# Designing an antibody against a YcfA family protein

The target is a YcfA family protein from Bacteroidota: MNLSPKNLIKILEQHGFIFKRSKGSHHLYFNPITNKTVIVPVHGGKDMKKGTFLAVLKQAGIDKTILD

The starting antibody Fv, numbered sequentially along each chain: VH: EVQLVQSGAEVKKPGESLKISCKGSGYISANSFLGWVRQMPGKGLEWMGIIFLGLGAARYSPSFQGQVTISADKSISTAYLQWSSLKASDTAMYYCARLEVDVPLGEYFEYWGQGTLVTVSS VL: QSVLTQPPSVSGAPGQRVTISCTGSSSNIGAGVGVHWYQQLPGTAPKLLIYGDDERQSGVPDRFSGSKSGTSASLAITGLQSEDEADYYCQSEDKKLNVLVFGGGTKLTVL

In silico complex, binder last:
Amino acid sequence: MNLSPKNLIKILEQHGFIFKRSKGSHHLYFNPITNKTVIVPVHGGKDMKKGTFLAVLKQAGIDKTILD
Amino acid sequence: EVQLVQSGAEVKKPGESLKISCKGSGYISANSFLGWVRQMPGKGLEWMGIIFLGLGAARYSPSFQGQVTISADKSISTAYLQWSSLKASDTAMYYCARLEVDVPLGEYFEYWGQGTLVTVSS
Amino acid sequence: QSVLTQPPSVSGAPGQRVTISCTGSSSNIGAGVGVHWYQQLPGTAPKLLIYGDDERQSGVPDRFSGSKSGTSASLAITGLQSEDEADYYCQSEDKKLNVLVFGGGTKLTVL
């Protein structure tokens, strides 16, 4: 499973999330259809922990089965 | 560069169904948002809803929720506005427009289609 | 009634300055959301003039300007020309109703 922030951002963008702003390592994304905002932690080139990656998907309302 | 081309004018009777289209070109992609705006004869602009082309996910104005269906075909960069049973009060000009989402500046309609006139005879 | 209130009409002579108000509430303009302005020439689609309170769209003359204060916004047009005769709409977002909303529109007549 690709746990990179880049992959998470791609999934978010494919689901209607738009970059809002960054504050340090935290990149905020907003969805104008659902009015949801999510935070993507970006720490250099490091992959995210699986739990964090899945938590962002849950906050975004994206079913984790897209990863299958 | 961006163009939104709407389907032609329609003359209908009450109770008939209708689906009108808005085809985007230029910088219109699966990641684009399109909106629908109604203008009744001699009246102002009314926001009906917005759609994300990539998933066909729509957000409706409460005034139009359940009254129309907004849908998309991302493969041809096209959004649709559809009625299952037209009323005389649906007589209006219908515009599609590309929604620009710029967080510090807001959500606004940067590019507009030419409009589709729908006339429903009473 | 529109959530955003505009005067039904305004008028001015060529070369003069006119303003068009857009009055909202604490749930929209007063919540710090952007206000956008559109020009609709007779028989045409609306055209974006101003976005984000005071940013001019590309190709819009600098005699068009926008401002926002409190729960109200304003479109100013200086050096009024006959081609400015149109309907003008403000637009914003209402955070309580969770909608995009247009003002009722203002007909500008150039005398």
């Amino acid at each position: 499973m690709n746990l990179s922030p880049k992959n998470l951002i791609k999934i978010l963008e494919q689901h209607g999330f738009i970059f809002k702003r960054s504050k340090g390592s935290h990149h905020l994304y907003f969805n104008p259809i659902t009015n949801k905002t999510v935070i993507v932690p970006v720490h250099g080139g490091k992959d995210m922990k699986k739990g964090t990656f899945l938590a962002v998907l849950k906050q975004a309302g994206i079913d984790k089965t897209i990863l299958d | 560069e961006v163009q939104l081309v709407q389907s032609g004018a329609e003359v209908k009777k009450p109770g008939e169904s209708l689906k009108i289209s808005c085809k985007g070109s230029g910088y219109i992609s699966a990641n684009s948002f399109l909106g629908w705006v109604r203008q009744m004869p001699g009246k102002g602009l009314e926001w009906m809803g917005i759609i994300f082309l990539g998933l066909g996910a729509a957000r409706y104005s409460p005034s139009f929720q359940g009254q129309v269906t907004i849908s998309a075909d991302k493969s041809i960069s096209t959004a649709y506005l559809q009625w299952s049973s037209l009323k005389a009060s649906d007589t209006a000009m219908y515009y599609c427009a590309r929604l620009e989402v710029d967080v510090p500046l807001g959500e606004y309609f940067e590019y507009w289609g030419q409009g589709t006139l729908v006339t429903v005879s009473s | 009634q529109s959530v955003l209130t505009q005067p039904p009409s305004v008028s001015g002579a060529p070369g003069q300055r006119v303003t068009i108000s857009c009055t909202g509430s604490s749930s929209n303009i007063g919540a710090g959301v952007g206000v956008h302005w559109y020009q609709q020439l007779p028989g045409t689609a609306p055209k974006l003039l101003i976005y984000g309170d005071d940013e001019r769209q590309s190709g819009v003359p600098d005699r068009f300007s926008g401002s926002k204060s409190g729960t109200s916004a304003s479109l100013a047009i200086t050096g009024l020309q006959s081609e400015d005769e149109a309907d003008y709409y403000c637009q914003s977002e209402d955070k309580k109703l969770n909608v995009l909303v247009f003002g009722g529109g203002t007909k500008l007549t150039v005398l």

Every verdict on binding here comes from a predicted interface, so structures and outcomes alike are computed rather than measured.

## Heavy-chain CDR-H3 and CDR-H2

Would changing heavy-chain glutamate 100 to proline give a better binder than the starting design? Yes, a better one is predicted, and this mutant becomes the incumbent, the design to beat. Glu100 has no steady target contact, and Pro100 only grazes target Ile18.

The larger shifts lie elsewhere in the heavy chain: Leu99 settles against target Pro32, Asp102 meets target Phe19, and Arg59 gains a hydrogen bond to target Asn35, while Val101 leaves target Ile18 and Pro32. Proline restricts the backbone, so it may help by reshaping the loop.

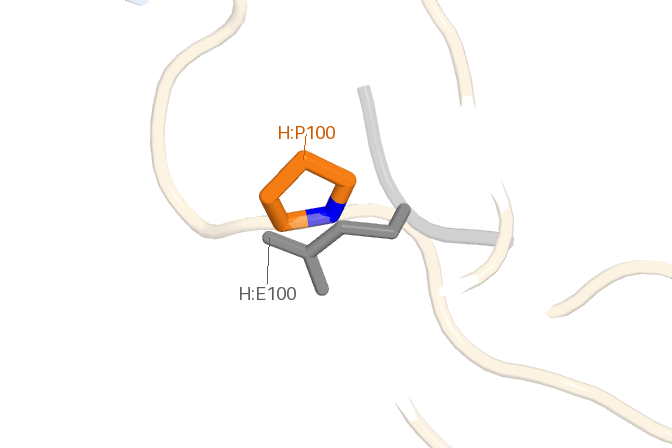
Heavy-chain glutamate 100 to proline, with the old side chain gray and the new one orange; target residues, blue in the close-ups, are too distant to appear here. In every panel, a dashed line is a polar contact in that particular model; the text goes by what most predictions agree on, which may be fewer bonds.

Does the heavy-chain isoleucine 51 to phenylalanine mutant hold the target more tightly? Seemingly not; its predicted grip loosens sharply. Ile51 only brushes target Ile33, yet with Phe51 the antibody cannot be placed reliably. The bulky ring may disturb the packing that supports CDR-H2.

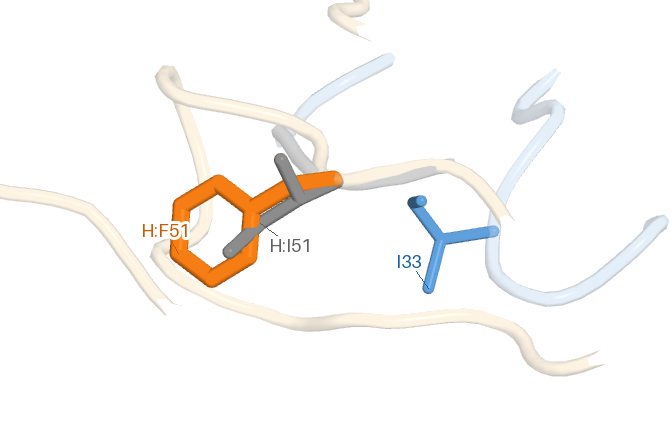
Heavy-chain isoleucine 51 to phenylalanine, overlaid on the incumbent's pose beside target Ile33.

Were the antibody to carry heavy-chain valine 103 to tyrosine, how would it fare? Likely on par with the incumbent, which keeps its place. Both residues rest against target Ile18 and form a backbone-to-backbone hydrogen bond with target Phe19, a link that needs no particular side chain. Heavy-chain Arg59 loses its bond to target Asn35, and heavy-chain Leu99 leaves target Pro32, at no evident net cost.

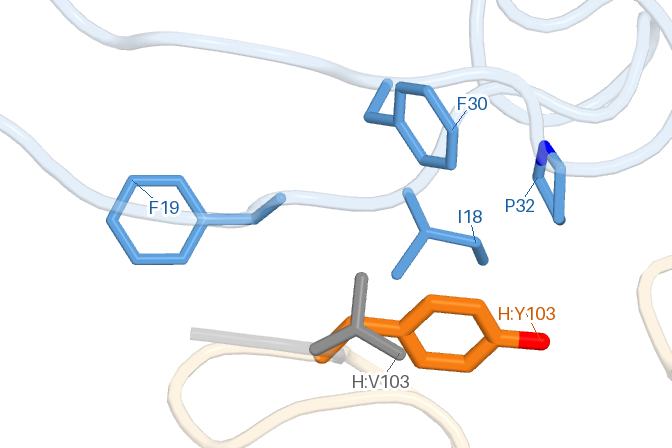
Heavy-chain valine 103 to tyrosine, with target Ile18, Phe19, Phe30 and Pro32.

## Around target His15, Gly16 and Ile33

Does heavy-chain phenylalanine 33 to histidine weaken or strengthen binding? It greatly weakens predicted binding. Phe33, in CDR-H1, lies across target Gly16, Ile18, Pro32 and Ile33, whereas the mutant has no dependable binding arrangement. A smaller, more polar ring probably suits this nonpolar patch poorly.

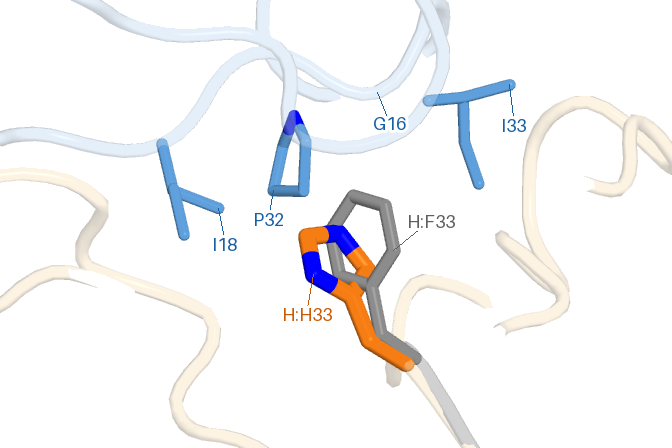
Heavy-chain phenylalanine 33 to histidine, overlaid on the incumbent's pose with target Gly16, Ile18, Pro32 and Ile33.

Suppose we change heavy-chain phenylalanine 52 to tyrosine. Is binding predicted to drop? Yes, steeply. Phe52, in CDR-H2, nestles against target Gln14, His15, Gly16 and Ile33. Tyr52 adds hydrogen bonds to the backbone of target Glu13 and Gln14 but loses His15. Accommodating the hydroxyl may shift the ring out of a fit worth more than the new bonds.

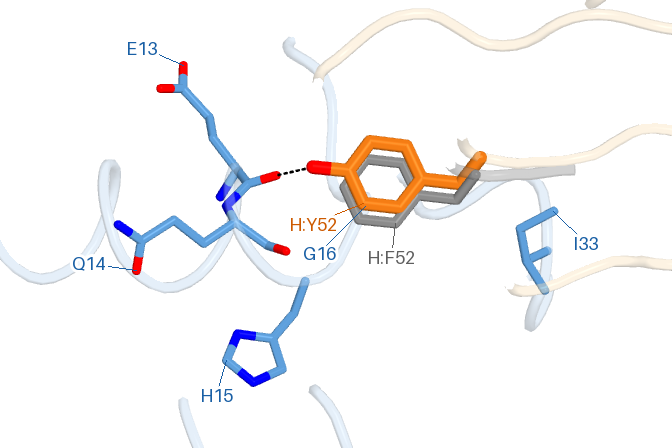
Heavy-chain phenylalanine 52 to tyrosine, with target Glu13 through Gly16 and Ile33.

Does heavy-chain isoleucine 50 to alanine undermine what the incumbent does well? Yes, severely, according to the prediction. Ile50 presses on target Pro32 and Ile33 from CDR-H2; with Ala50, the antibody's placement becomes uncertain. A lone methyl group probably leaves a gap in that hydrophobic contact.

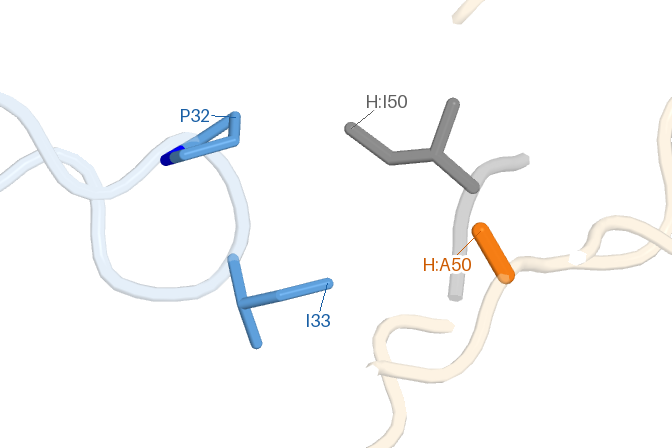
Heavy-chain isoleucine 50 to alanine, with target Pro32 and Ile33.

Would heavy-chain phenylalanine 52 to arginine give a better binder? No, a far worse one is predicted. The ring's fit against target Gln14, His15, Gly16 and Ile33 gives way to a complex too uncertain to read. A flexible, charged side chain seems a poor substitute for a flat, nonpolar one.

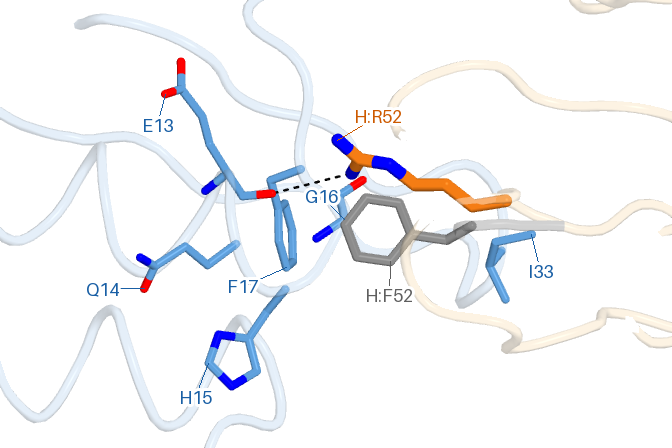
Heavy-chain phenylalanine 52 to arginine, with target Glu13 through Phe17 and Ile33.

Does changing heavy-chain leucine 55 to glutamine tighten the antibody's hold? Apparently not; the modelled hold loosens. Both residues reach target His15 from CDR-H2, so the contacts alone do not explain the loss. Glutamine's polar amide may be costlier to shield from water.

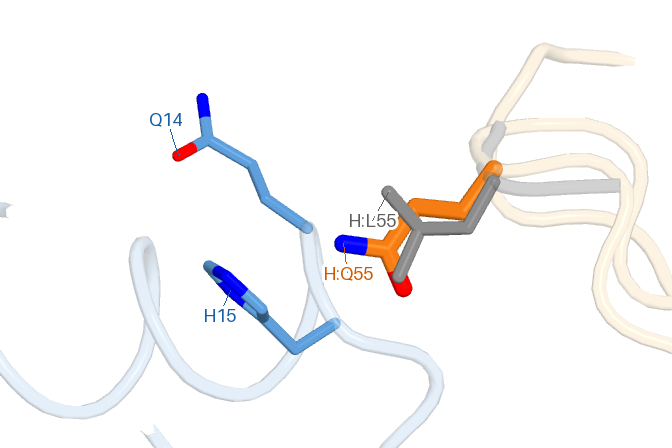
Heavy-chain leucine 55 to glutamine, with target Gln14 and His15.

## CDR-H3 beside target Phe19 and Pro32

How would the heavy-chain aspartate 102 to threonine mutant fare against the incumbent? Far better, by prediction, and it becomes the new incumbent. Both residues lean on Phe19, in a target strand. Heavy-chain Asn31 gains contact with target Glu13, while heavy-chain Arg59 loses its bond to target Asn35. These shifts do not clearly explain so large a gain, but an uncharged, beta-branched residue may sit more comfortably against the strand.

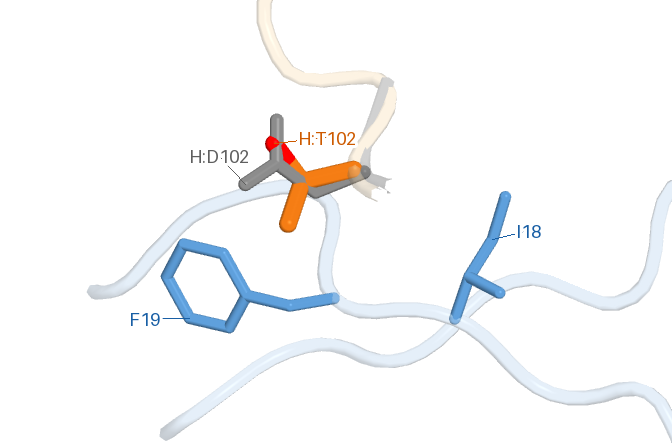
Heavy-chain aspartate 102 to threonine, with target Ile18 and Phe19.

Does heavy-chain glutamate 107 to leucine weaken or strengthen binding? It strengthens computed binding, and the mutation is carried forward. Glu107 only skims target Phe30 and Pro32, whereas Leu107 sits firmly against Pro32, whose nonpolar ring plausibly favors a hydrocarbon neighbor. Heavy-chain Arg59 regains its bond to target Asn35, and heavy-chain Leu99 gives up its own contact with that proline.

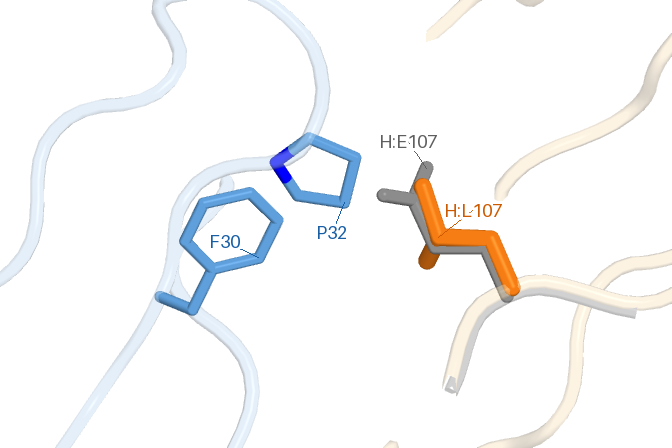
Heavy-chain glutamate 107 to leucine, with target Phe30 and Pro32.

## CDR-H2 along the target's helix and loop

Suppose we change heavy-chain phenylalanine 52 to histidine. Is binding expected to fall? Yes, it is predicted to fall. His52 keeps the contact with target Gly16 and hydrogen-bonds to the backbone of target Glu13, but loses phenylalanine's packing against target Gln14, His15 and Ile33. Again, a polar bond seems not to repay lost packing.

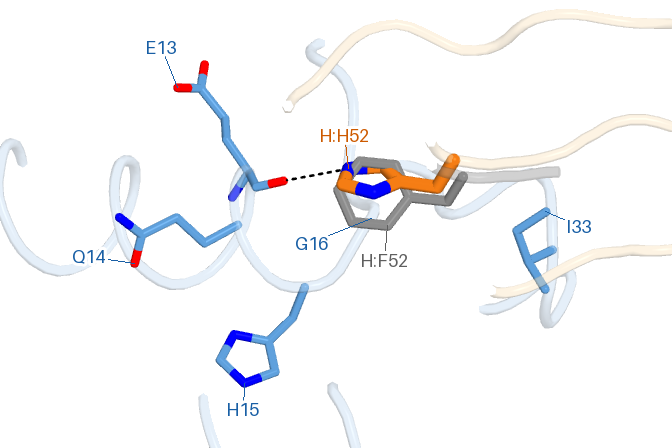
Heavy-chain phenylalanine 52 to histidine, with target Glu13 through Gly16 and Ile33.

Does heavy-chain alanine 58 to valine undercut the incumbent? No, it is predicted to keep pace, and the incumbent stays. Either residue makes only glancing contact with target Ile33. Heavy-chain Ala57 and Val103 pick up contacts with target Ile33 and Phe30, respectively, without evident benefit.

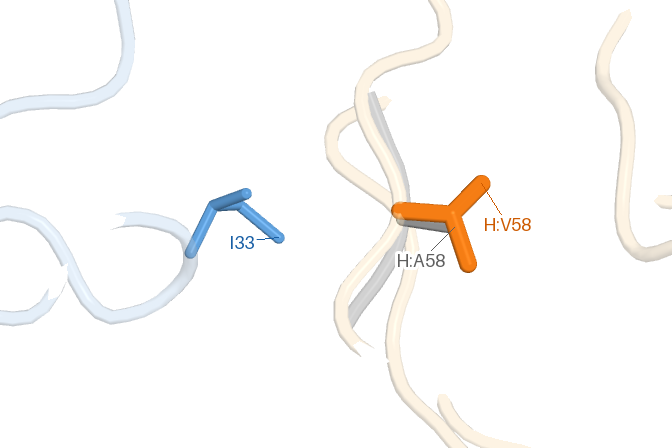
Heavy-chain alanine 58 to valine, with target Ile33.

Would heavy-chain arginine 59 to glutamine yield a better binder? No, an equivalent one is predicted, so arginine remains. Gln59 still lies against target Ile33 but lacks arginine's hydrogen bonds to target Asn35 and the Pro32 backbone. Meanwhile, light-chain Asn98 settles against target Asn35, and heavy-chain Phe52 slips off target Ile33. Arginine's bonds appear dispensable, perhaps because water can replace them.

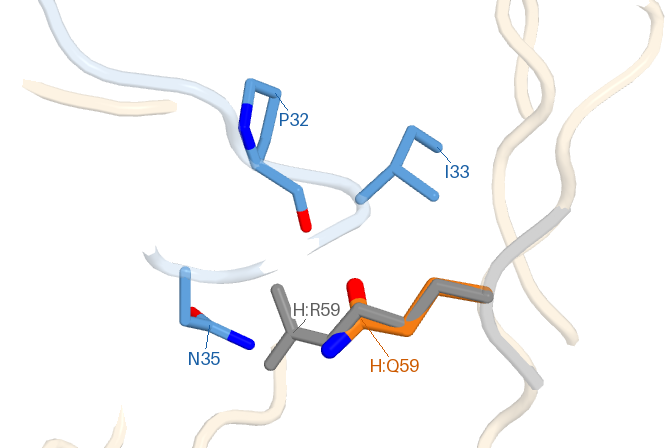
Heavy-chain arginine 59 to glutamine, with target Pro32, Ile33 and Asn35.

## Around target Pro32, Ile33 and Asn35

Does the light-chain asparagine 98 to tyrosine mutant grip more tightly? Seemingly not; its predicted grip stays similar, and it is not kept. In the incumbent, this CDR-L3 residue scarcely reaches target Asn35, and tyrosine does no more. Heavy-chain Arg59 loses its bond to that same target residue, again without apparent penalty.

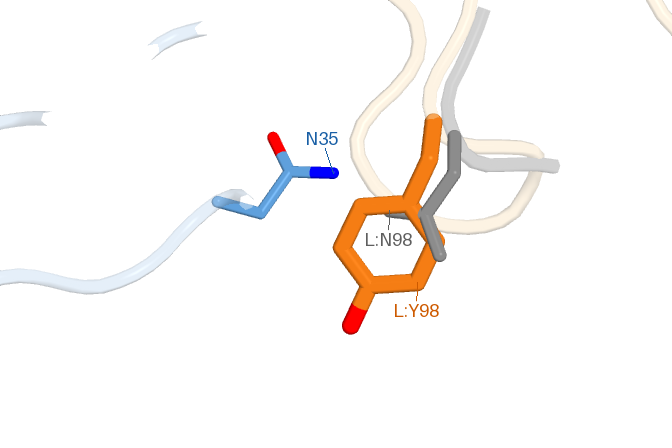
Light-chain asparagine 98 to tyrosine, with target Asn35.

Were the antibody to carry heavy-chain leucine 107 to isoleucine, how would it compare? Likely level with the incumbent, so leucine stays. Both side chains rest on target Pro32, suggesting that nonpolar character matters more here than exact branching.

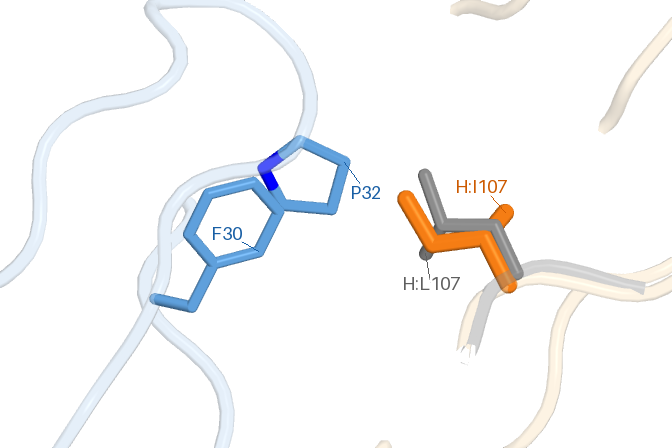
Heavy-chain leucine 107 to isoleucine, with target Phe30 and Pro32.

Does heavy-chain phenylalanine 52 to isoleucine weaken or strengthen binding? Predicted binding weakens greatly. Ile52 retains target Ile33 but loses Gln14, His15 and Gly16. Heavy-chain Asn31 also leaves target Glu13, although heavy-chain Val103 gains target Phe30. Hydrophobicity alone seems insufficient without the ring's reach and flat face.

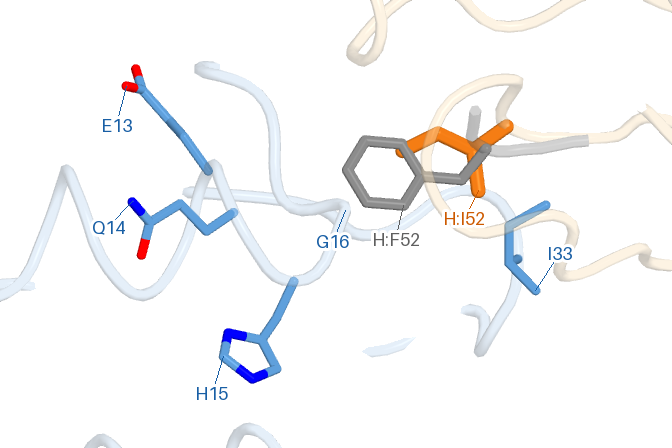
Heavy-chain phenylalanine 52 to isoleucine, with target Glu13 through Gly16 and Ile33.

## The whole interface

The best design in the series carries three heavy-chain mutations: glutamate 100 to proline, aspartate 102 to threonine and glutamate 107 to leucine. It is predicted to bind far better than the start, with a confidently modelled interface.

Its sequence is: VH: EVQLVQSGAEVKKPGESLKISCKGSGYISANSFLGWVRQMPGKGLEWMGIIFLGLGAARYSPSFQGQVTISADKSISTAYLQWSSLKASDTAMYYCARLPVTVPLGLYFEYWGQGTLVTVSS VL: QSVLTQPPSVSGAPGQRVTISCTGSSSNIGAGVGVHWYQQLPGTAPKLLIYGDDERQSGVPDRFSGSKSGTSASLAITGLQSEDEADYYCQSEDKKLNVLVFGGGTKLTVL

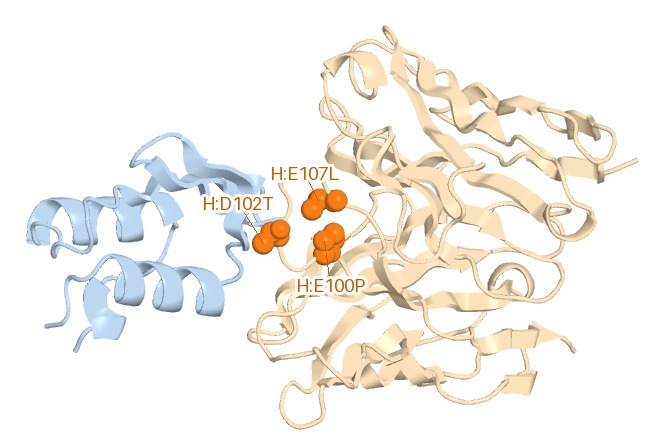
The final complex, with the target pale blue, the antibody pale orange and side chains that differ from the start as orange spheres.

The predictions favor a largely nonpolar heavy-chain surface: Phe33 and Ile50 over target Pro32 and Ile33, Phe52 bridging the end of the target's helix and Ile33, and Leu55 against target His15.

In CDR-H3, they favor uncharged residues over the acidic ones at 100, 102 and 107: a proline that may shape the loop, threonine beside target Phe19, and leucine or isoleucine on target Pro32. Heavy-chain 103 bonds to the target's backbone as either valine or tyrosine, and heavy-chain 58 and 59 and light-chain 98 also tolerate the alternatives tried.

In the heavy chain, the predictions argue against shrinking Ile50, putting a bulky ring at 51, or making 33 or 55 more polar. At 52 they favor phenylalanine over every replacement tried, even those that add hydrogen bonds.